Target, the iron donor protein CyaY: MLDETTFRRESDRALEALKQSLIAAEEESEAFEAEENNGVLNILFEDGTSKFVLTPNTPVRQLWISATSTSFKLEWSESASAFVLPKTGEDLKTLTQRLLREHLNDATITLA

Starting antibody Fv: VH: QITLKESGPTLVKPTQTLTLTCTFSGFVLFFRSVYISWIRQPPGKALEWLASINHEDEKYYNPSLKSRLTVTKDTSKNQVVLTMTNMDPVDTATYYCARKRRGRFNYWGQGTLVTVSS VL: DIQMTQSPSSLSTSVGDRVTITCRASQDLSSKVAWYQQKPGKAPKLLIYDASFLRSGVASRFSGSGSGTDFTFTISSLQPEDVATYFCQQTYDIQSTFGQGTKLEIK

Backbone model:
Amino acid sequence: MLDETTFRRESDRALEALKQSLIAAEEESEAFEAEENNGVLNILFEDGTSKFVLTPNTPVRQLWISATSTSFKLEWSESASAFVLPKTGEDLKTLTQRLLREHLNDATITLA
Amino acid sequence: QITLKESGPTLVKPTQTLTLTCTFSGFVLFFRSVYISWIRQPPGKALEWLASINHEDEKYYNPSLKSRLTVTKDTSKNQVVLTMTNMDPVDTATYYCARKRRGRFNYWGQGTLVTVSS
Amino acid sequence: DIQMTQSPSSLSTSVGDRVTITCRASQDLSSKVAWYQQKPGKAPKLLIYDASFLRSGVASRFSGSGSGTDFTFTISSLQPEDVATYFCQQTYDIQSTFGQGTKLEIK
């Protein structure tokens, strides 16, 4: 279990990298917008009712993704040096890309 | 398909107020990072940004012209309206409506030439 | 206010030549610069954003580079259809300052 300082640093780094990837992808897609507010990263959709919410949960050392009504909890992997979804091994960017593709029914969405 | 179109008078007299309407389609003005903007270009000269407005009614104006400009929106009609007071012949220009996202203007209307003349 | 100084103001060159246009900002913009092409009687067209990223559908002969205060736009091999005026724009703040433009002609 990461110490709190390391968790905060690595989660901030992961979320910032994801935010930059989302902003770049917005240029190819008019269907979503990344917005950060108080350490929480939101992905808003054109329908105005759905969103993804990405937030660190420090007490449990996890990154949480709320994808509308479904949640995902990523844990730090020492071997990957990244937060990953334990069931699939997907890192934050890979999981977010899959969730965006599914939600928008658009297999062309790519997070670099 | 995203489109924007400017409408309004093409000739105004000095001291009159110009009112231009931008009608857009192919998107809704929802994301906070998306602005409808007005830019003008005098014949043969550089582009000059005038005003921007987003969904949350955040409004920004060119500081050198701010006292003369008002931008408003009607989201139910997909329209943004620019009002510019006290027109002068130096204000003769093509006026563009454009969609701005993350600081750059990725979609433009065809523009409308407004001539200010007695 | 951020000022964008573009050079040269006009350029006449031959088909197939490499074209270079520069833009200097009055302050550090990081990579927040866009480049536009404007043909006579038409609205500007966005070509390059964030200094070096080519917009989808734009020909690969166009490129951009630079960071900080000095930015460069390049056409690797000039084509007849590239006759236009080219503008830089700062995307750093809401005021969206444009350069004065570079009119590109073929000899």
């Amino acid at each position: 279990m990461l110490d709190e300082t390391t968790f905060r640093r690595e989660s901030d780094r992961a979320l910032e990298a994801l935010k930059q990837s989302l902003i770049a992808a917005e240029e190819e897609s008019e269907a979503f917008e990344a917005e950060e507010n108080n350490g929480v990263l939101n992905i808003l959709f054109e329908d105005g009712t759905s969103k993804f919410v990405l937030t660190p949960n420090t007490p449990v050392r996890q990154l949480w993704i709320s994808a509308t009504s479904t949640s995902f909890k990523l844990e730090w992997s020492e071997s990957a040096s990244a937060f990953v979804l334990p069931k699939t091994g997907e890192d934050l960017k890979t999981l977010t890309q899959r969730l965006l593709r599914e939600h928008l029914n658009d297999a062309t969405i790519t997070l670099a | 398909q995203i489109t924007l179109k400017e409408s309004g008078p093409t000739l105004v007299k000095p001291t009159q107020t110009l009112t231009l309407t931008c009608t857009f389609s192919g998107f809704v003005l929802f994301f906070r990072s998306v602005y409808i903007s007005w830019i003008r270009q005098p014949p043969g000269k550089a582009l000059e940004w005038l005003a921007s407005i987003n969904h949350e009614d955040e409004k920004y104006y060119n500081p050198s012209l701010k006292s003369r400009l008002t931008v408003t929106k009607d989201t139910s009609k997909n329209q943004v309206v620019l009002t510019m007071t006290n027109m002068d012949p130096v204000d003769t220009a093509t006026y563009y409506c454009a969609r701005k996202r993350r600081g750059r203007f990725n979609y433009w209307g065809q523009g409308t030439l407004v001539t200010v003349s007695s | 206010d951020i000022q964008m100084t573009q050079s040269p103001s006009s350029l006449s060159t031959s088909v197939g030549d490499r074209v270079t246009i520069t833009c200097r900002a009055s302050q550090d913009l990081s990579s927040k610069v866009a480049w536009y092409q404007q043909k006579p009687g038409k609205a500007p067209k966005l070509l390059i954003y964030d200094a070096s990223f080519l917009r989808s559908g734009v020909a690969s002969r166009f490129s951009g580079s630079g960071s900080g205060t000095d930015f460069t736009f390049t056409i690797s091999s000039l084509q007849p259809e590239d006759v236009a005026t080219y503008f830089c724009q700062q995307t750093y703040d809401i005021q969206s300052t444009f350069g004065q433009g570079t009119k590109l002609e073929i000899k």

The site is an acidic patch running from a helix (Ile23 to Glu28) through a loop into a strand (Phe32 to Glu35), with Leu44 to Gly48 alongside. At the start, CDR-H3 arginines pair with its glutamates, while CDR-H1 lies against the strand.

Binder residues carry H: or L: for the heavy or light chain, target residues have no prefix, and numbering is sequential along each chain. All structures and binding changes are a model's predictions, not measurements. Each variant is made from, and compared with, the best design so far, called the incumbent.

## Variant 1: H:S33A

Predicted affinity after H:S33A stands far below that of the incumbent, here the starting design. In CDR-H1, H:Ser33 hydrogen-bonds to Glu33 through both backbone and side chain. Alanine lacks the hydroxyl, a plausible cause, though the variant has no reliable pose to confirm it.

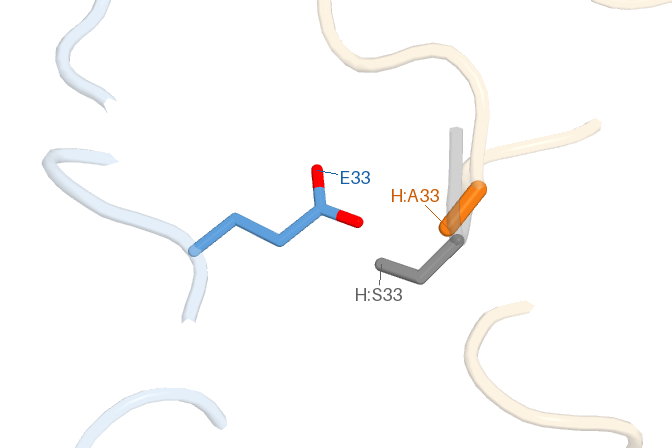
H:S33A beside Glu33, with the old side chain gray, the new one orange and target residues blue. Only one of the repeated predictions is pictured each time, with dashes for its possible hydrogen bonds; a bond that most other predictions lack is treated as absent in the text.

## Variant 2: L:Y49K

Set against the incumbent, L:Y49K is predicted to bind far less well. The framework residue L:Tyr49 rests against Glu27 on the helix. Lysine might seem a natural partner for glutamate, but the model cannot place this variant with confidence. The ring's packing may matter more here than added charge.

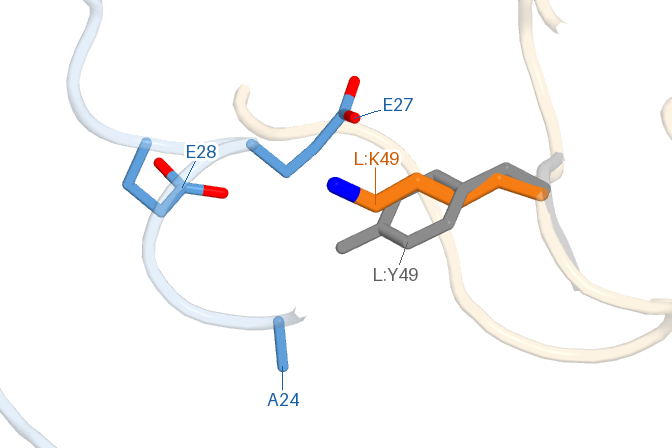
L:Y49K overlaid on the incumbent's pose, near Ala24, Glu27 and Glu28.

## Variant 3: H:S33P

The computed verdict on H:S33P is that it strongly destabilizes binding. No dependable pose emerges. Proline removes both serine's hydroxyl and its backbone NH, and constrains the loop. As with alanine, lost hydrogen bonding to Glu33 is a likely cause.

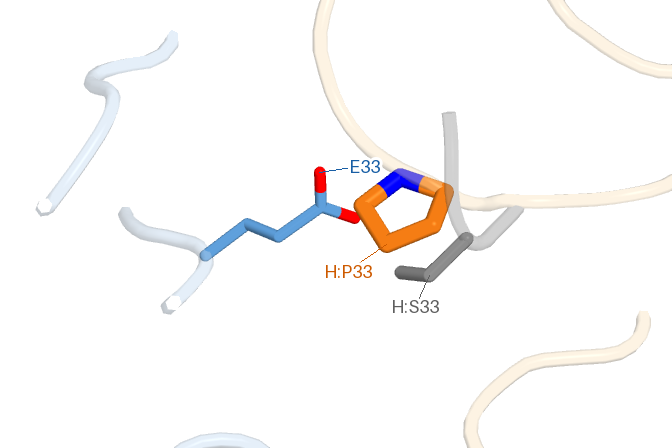
H:S33P overlaid on the incumbent's pose, beside Glu33.

## Variant 4: H:F31M

If the binder takes on H:F31M, its engagement is expected to be severely impaired. H:Phe31 in CDR-H1 nestles against Ala31, Phe32, Glu33, Leu44, Phe45 and Glu46, spanning both strands of the site. The variant's placement is uncertain, but flexible methionine probably substitutes poorly for a flat, rigid ring.

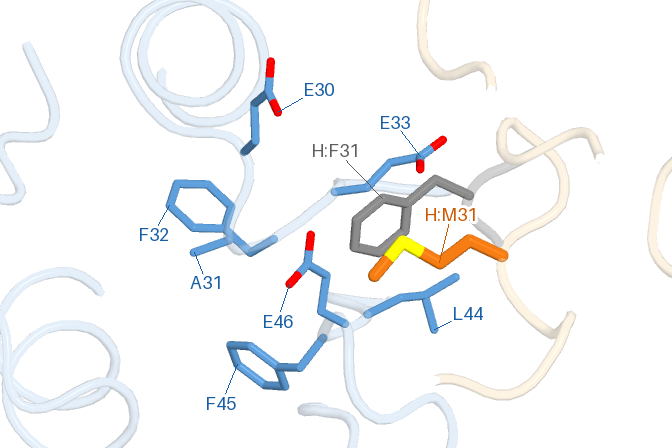
H:F31M among Glu30 to Glu33 and Leu44 to Glu46.

## Variant 5: H:R102Y and L:R55Y

With H:R102Y and L:R55Y, predicted binding is down against the incumbent. H:Arg102 in CDR-H3 lies against Ile23, forms a salt bridge with Glu26 and hydrogen-bonds to the Ala34 backbone. L:Arg55 in CDR-L2 only grazes Glu27. Losing positive charge beside this acidic helix is plausibly costly, but the new pose is unresolved and neither edit is isolated.

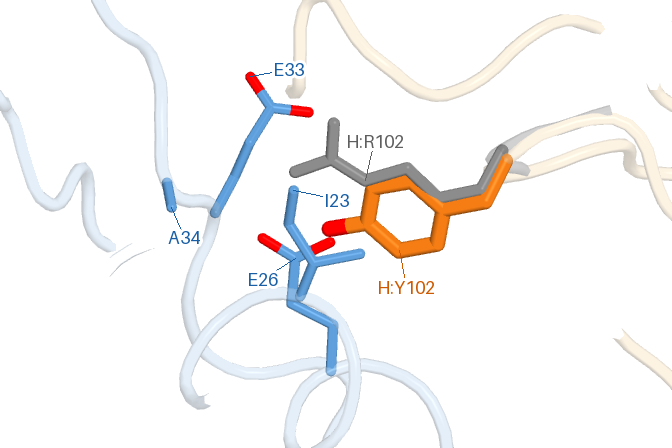
H:R102Y overlaid on the incumbent's pose, with Ile23, Glu26, Glu33 and Ala34.

## Variant 6: H:R32K and H:N54D

Modelled affinity after H:R32K and H:N54D stands above the incumbent's, and both edits carry forward. In CDR-H1, H:Lys32 keeps arginine's salt bridge with Glu35 and its backbone hydrogen bond to Glu33. Position H:54 in CDR-H2 has no lasting target contact before or after. These contacts do not explain the gain or show which edit supplies it.

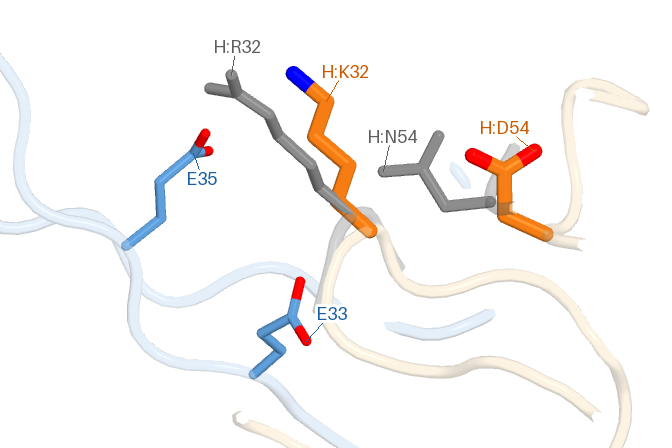
H:R32K and H:N54D, shown with Glu33 and Glu35.

## Variant 7: H:V34M

Compared with the incumbent, H:V34M has far superior predicted binding, and it carries forward. H:Val34 in CDR-H1 makes no consistent target contact, and methionine merely brushes Glu30. Elsewhere, H:Arg101 trades its Glu26 salt bridge for hydrogen bonds to the backbone of Glu26 and Ser29, and L:Ser56 stops packing against Glu28. The longer side chain may act indirectly, settling CDR-H3 against the end of the helix.

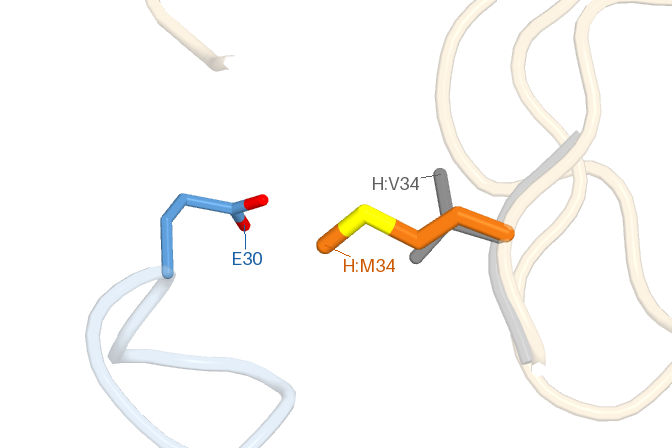
H:V34M beside Glu30.

## Variant 8: H:R102E and H:R104K

Together, H:R102E and H:R104K are predicted to destabilize binding greatly. These CDR-H3 arginines form salt bridges with Glu26 and Glu27 respectively, and the variant yields no trustworthy pose. Lysine keeps its charge, whereas glutamate would put an acid among acids. Repulsion is a reasonable inference, although either edit could contribute.

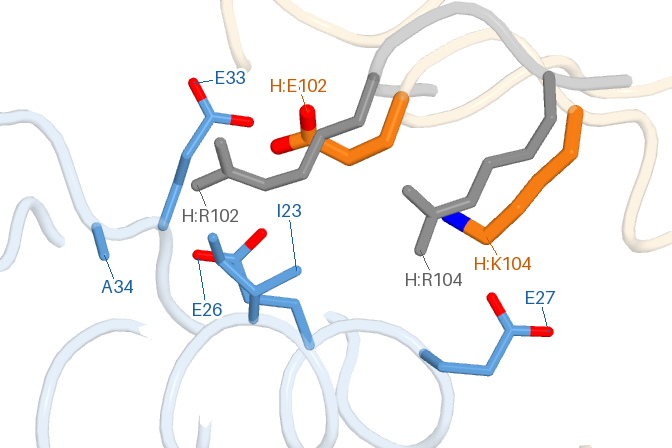
H:R102E and H:R104K with Ile23, Glu26, Glu27, Glu33 and Ala34.

## Variant 9: H:F30W

With H:F30W, the binder's engagement is expected to be impaired. H:Phe30 in CDR-H1 now lies against the loop residues Glu46 and Gly48, while tryptophan keeps only Glu46. The larger ring seems to fit this loop less closely.

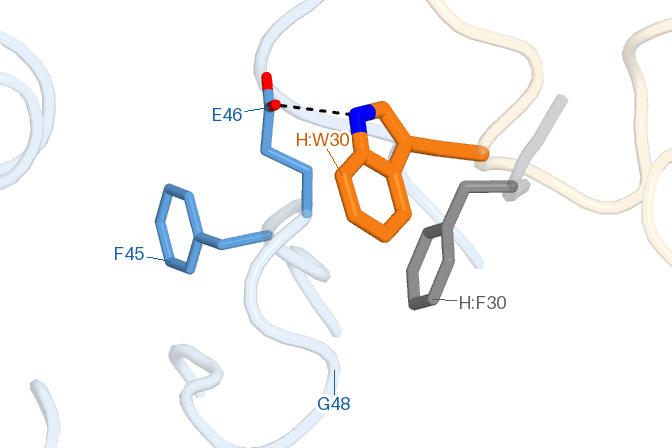
H:F30W near Phe45, Glu46 and Gly48.

## Variant 10: H:F31Y

H:F31Y brings computed binding down relative to the incumbent. Tyrosine retains most of phenylalanine's packing and adds hydrogen bonds to the backbone of Glu30, Ala31, Phe32 and Glu46. H:Arg102 gains contact with Glu33, but H:Phe27 loses Glu30 and H:Phe30 loses Glu46. The new bonds may not repay the cost of stripping water from the hydroxyl and disturbing neighbouring rings.

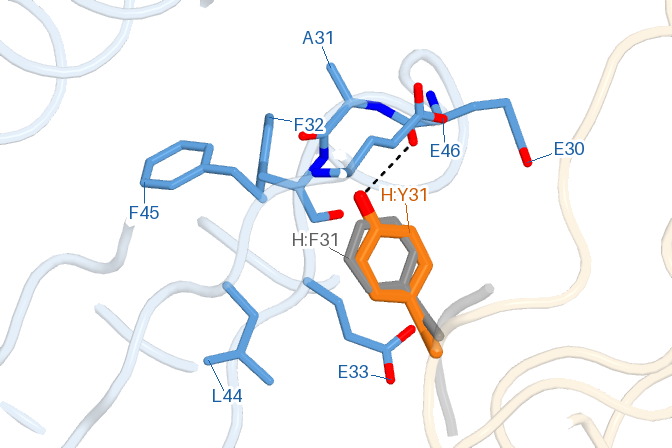
H:F31Y among Glu30 to Glu33 and Leu44 to Glu46.

## Variant 11: H:R102H and H:R104W

Predicted affinity after H:R102H and H:R104W stands about level with that of the incumbent, which stays. Both positions lose their salt bridges. Histidine also gives up the Ala34 bond, but hydrogen-bonds to Glu26 and contacts Ile23, Glu26 and Glu33, while tryptophan leans on Ile23.

Nearby, H:Arg101 regains its Glu26 salt bridge in place of its bonds to the Glu26 and Ser29 backbone. L:Tyr49 reaches Ile23, L:Asp50 hydrogen-bonds to Gln20, and H:Phe27 leaves Glu30. The new contacts appear to offset the lost ones.

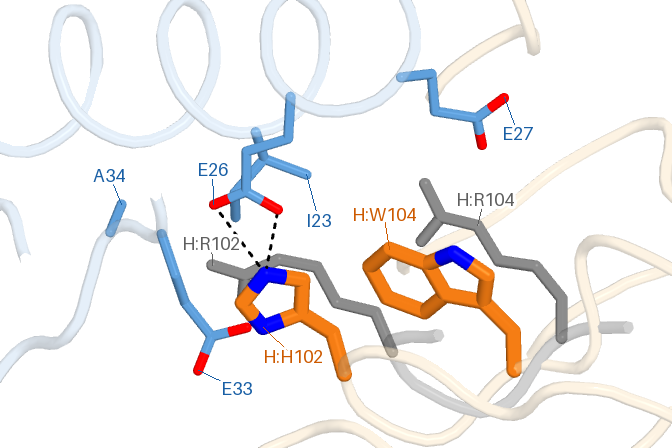
H:R102H and H:R104W with Ile23, Glu26, Glu27, Glu33 and Ala34.

## Variant 12: L:F53Y

Set against the incumbent, L:F53Y is nearly indistinguishable in modelled binding and is not kept. L:Phe53 in CDR-L2 has no persistent target contact, and tyrosine only skims Gln20. The added hydroxyl probably stays mostly in solvent.

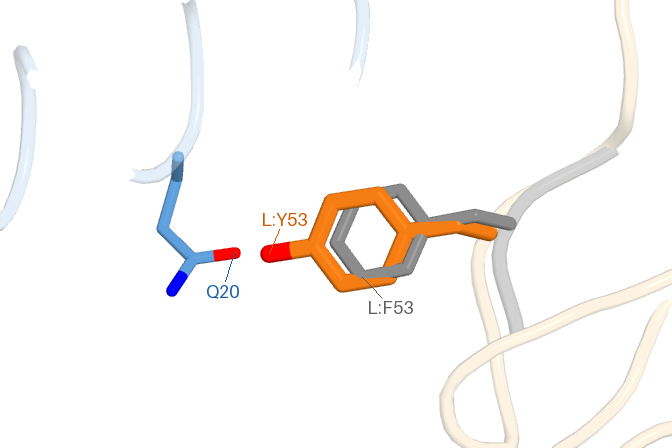
L:F53Y near Gln20.

## Variant 13: H:F30S and H:R102H

The computed verdict on H:F30S with H:R102H is destabilizing for binding. Serine loses Gly48 and scarcely reaches Glu46. Histidine makes the same contacts as in variant 11, and H:Arg101 again pairs with Glu26. The missing ring is a plausible cause, but histidine now lacks H:Trp104 nearby, so the blame cannot be assigned.

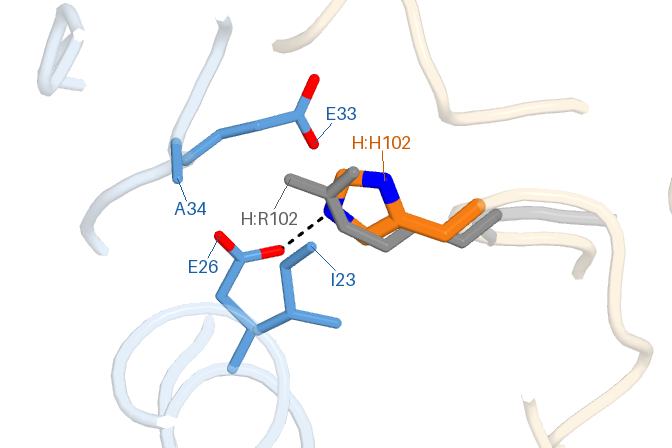
H:R102H with Ile23, Glu26, Glu33 and Ala34.

## Variant 14: H:F31L

If the binder takes on H:F31L, its engagement is predicted to suffer severely. The model finds no convincing pose. Branched leucine presumably cannot reproduce phenylalanine's broad contact across the strands. Together with methionine, it suggests that hydrophobicity alone is insufficient here.

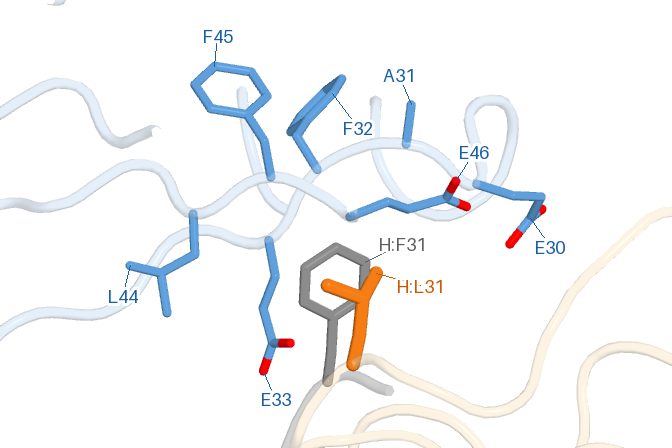
H:F31L among Glu30 to Glu33 and Leu44 to Glu46.

## Variant 15: H:K32Y and L:R55N

With H:K32Y and L:R55N, predicted binding is sharply down. In the incumbent, H:Lys32 forms a salt bridge with Glu35, and L:Arg55 now forms one with Glu27. Tyrosine offers only a backbone hydrogen bond to Glu33, and asparagine makes no stable contact.

H:Asn106 gains a hydrogen bond to Glu27, H:Phe27 loses Glu30, and H:Arg101 switches as in variant 11. The lost charge pairs probably explain the drop, though their shares are unknown.

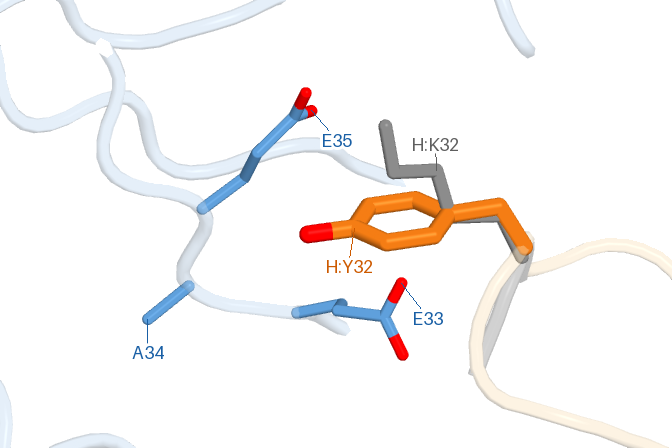
H:K32Y beside Glu33, Ala34 and Glu35.

## What CyaY wants from a binder

The best design is variant 7, which carries H:R32K, H:V34M and H:N54D. It is predicted to bind far better than the start, with a confidently modelled interface.

Its sequence: VH: QITLKESGPTLVKPTQTLTLTCTFSGFVLFFKSMYISWIRQPPGKALEWLASIDHEDEKYYNPSLKSRLTVTKDTSKNQVVLTMTNMDPVDTATYYCARKRRGRFNYWGQGTLVTVSS VL: DIQMTQSPSSLSTSVGDRVTITCRASQDLSSKVAWYQQKPGKAPKLLIYDASFLRSGVASRFSGSGSGTDFTFTISSLQPEDVATYFCQQTYDIQSTFGQGTKLEIK

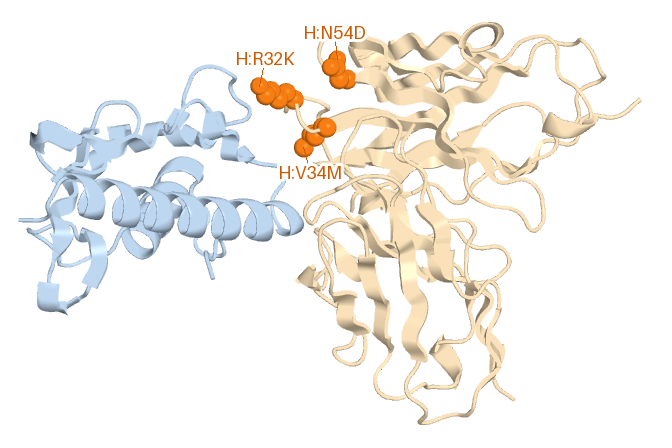
The final complex, with CyaY pale blue, the binder pale orange and the side chains from H:R32K, H:V34M and H:N54D as orange spheres.

Along the strands, the predictions favor a closely fitted CDR-H1. They prefer phenylalanine at H:31, where tyrosine costs less than methionine or leucine, and phenylalanine at H:30 against Glu46 and Gly48. They also favor serine at H:33 to bond with Glu33, a positive side chain at H:32 for Glu35, and methionine over valine at H:34, despite its minimal target contact.

Around the helix and adjoining loop, they favor positive charge, with arginines at H:99, H:101, H:102, H:104 and L:55, plus the L:Tyr49 ring against Glu27. H:99 and H:101 are untested, so their case rests on contacts alone. Histidine at H:102 with tryptophan at H:104 is a roughly equal alternative.

The predictions argue against placing an acid opposite the glutamates, giving up salt bridges without replacement packing, or resizing the CDR-H1 rings, even when that adds hydrogen bonds.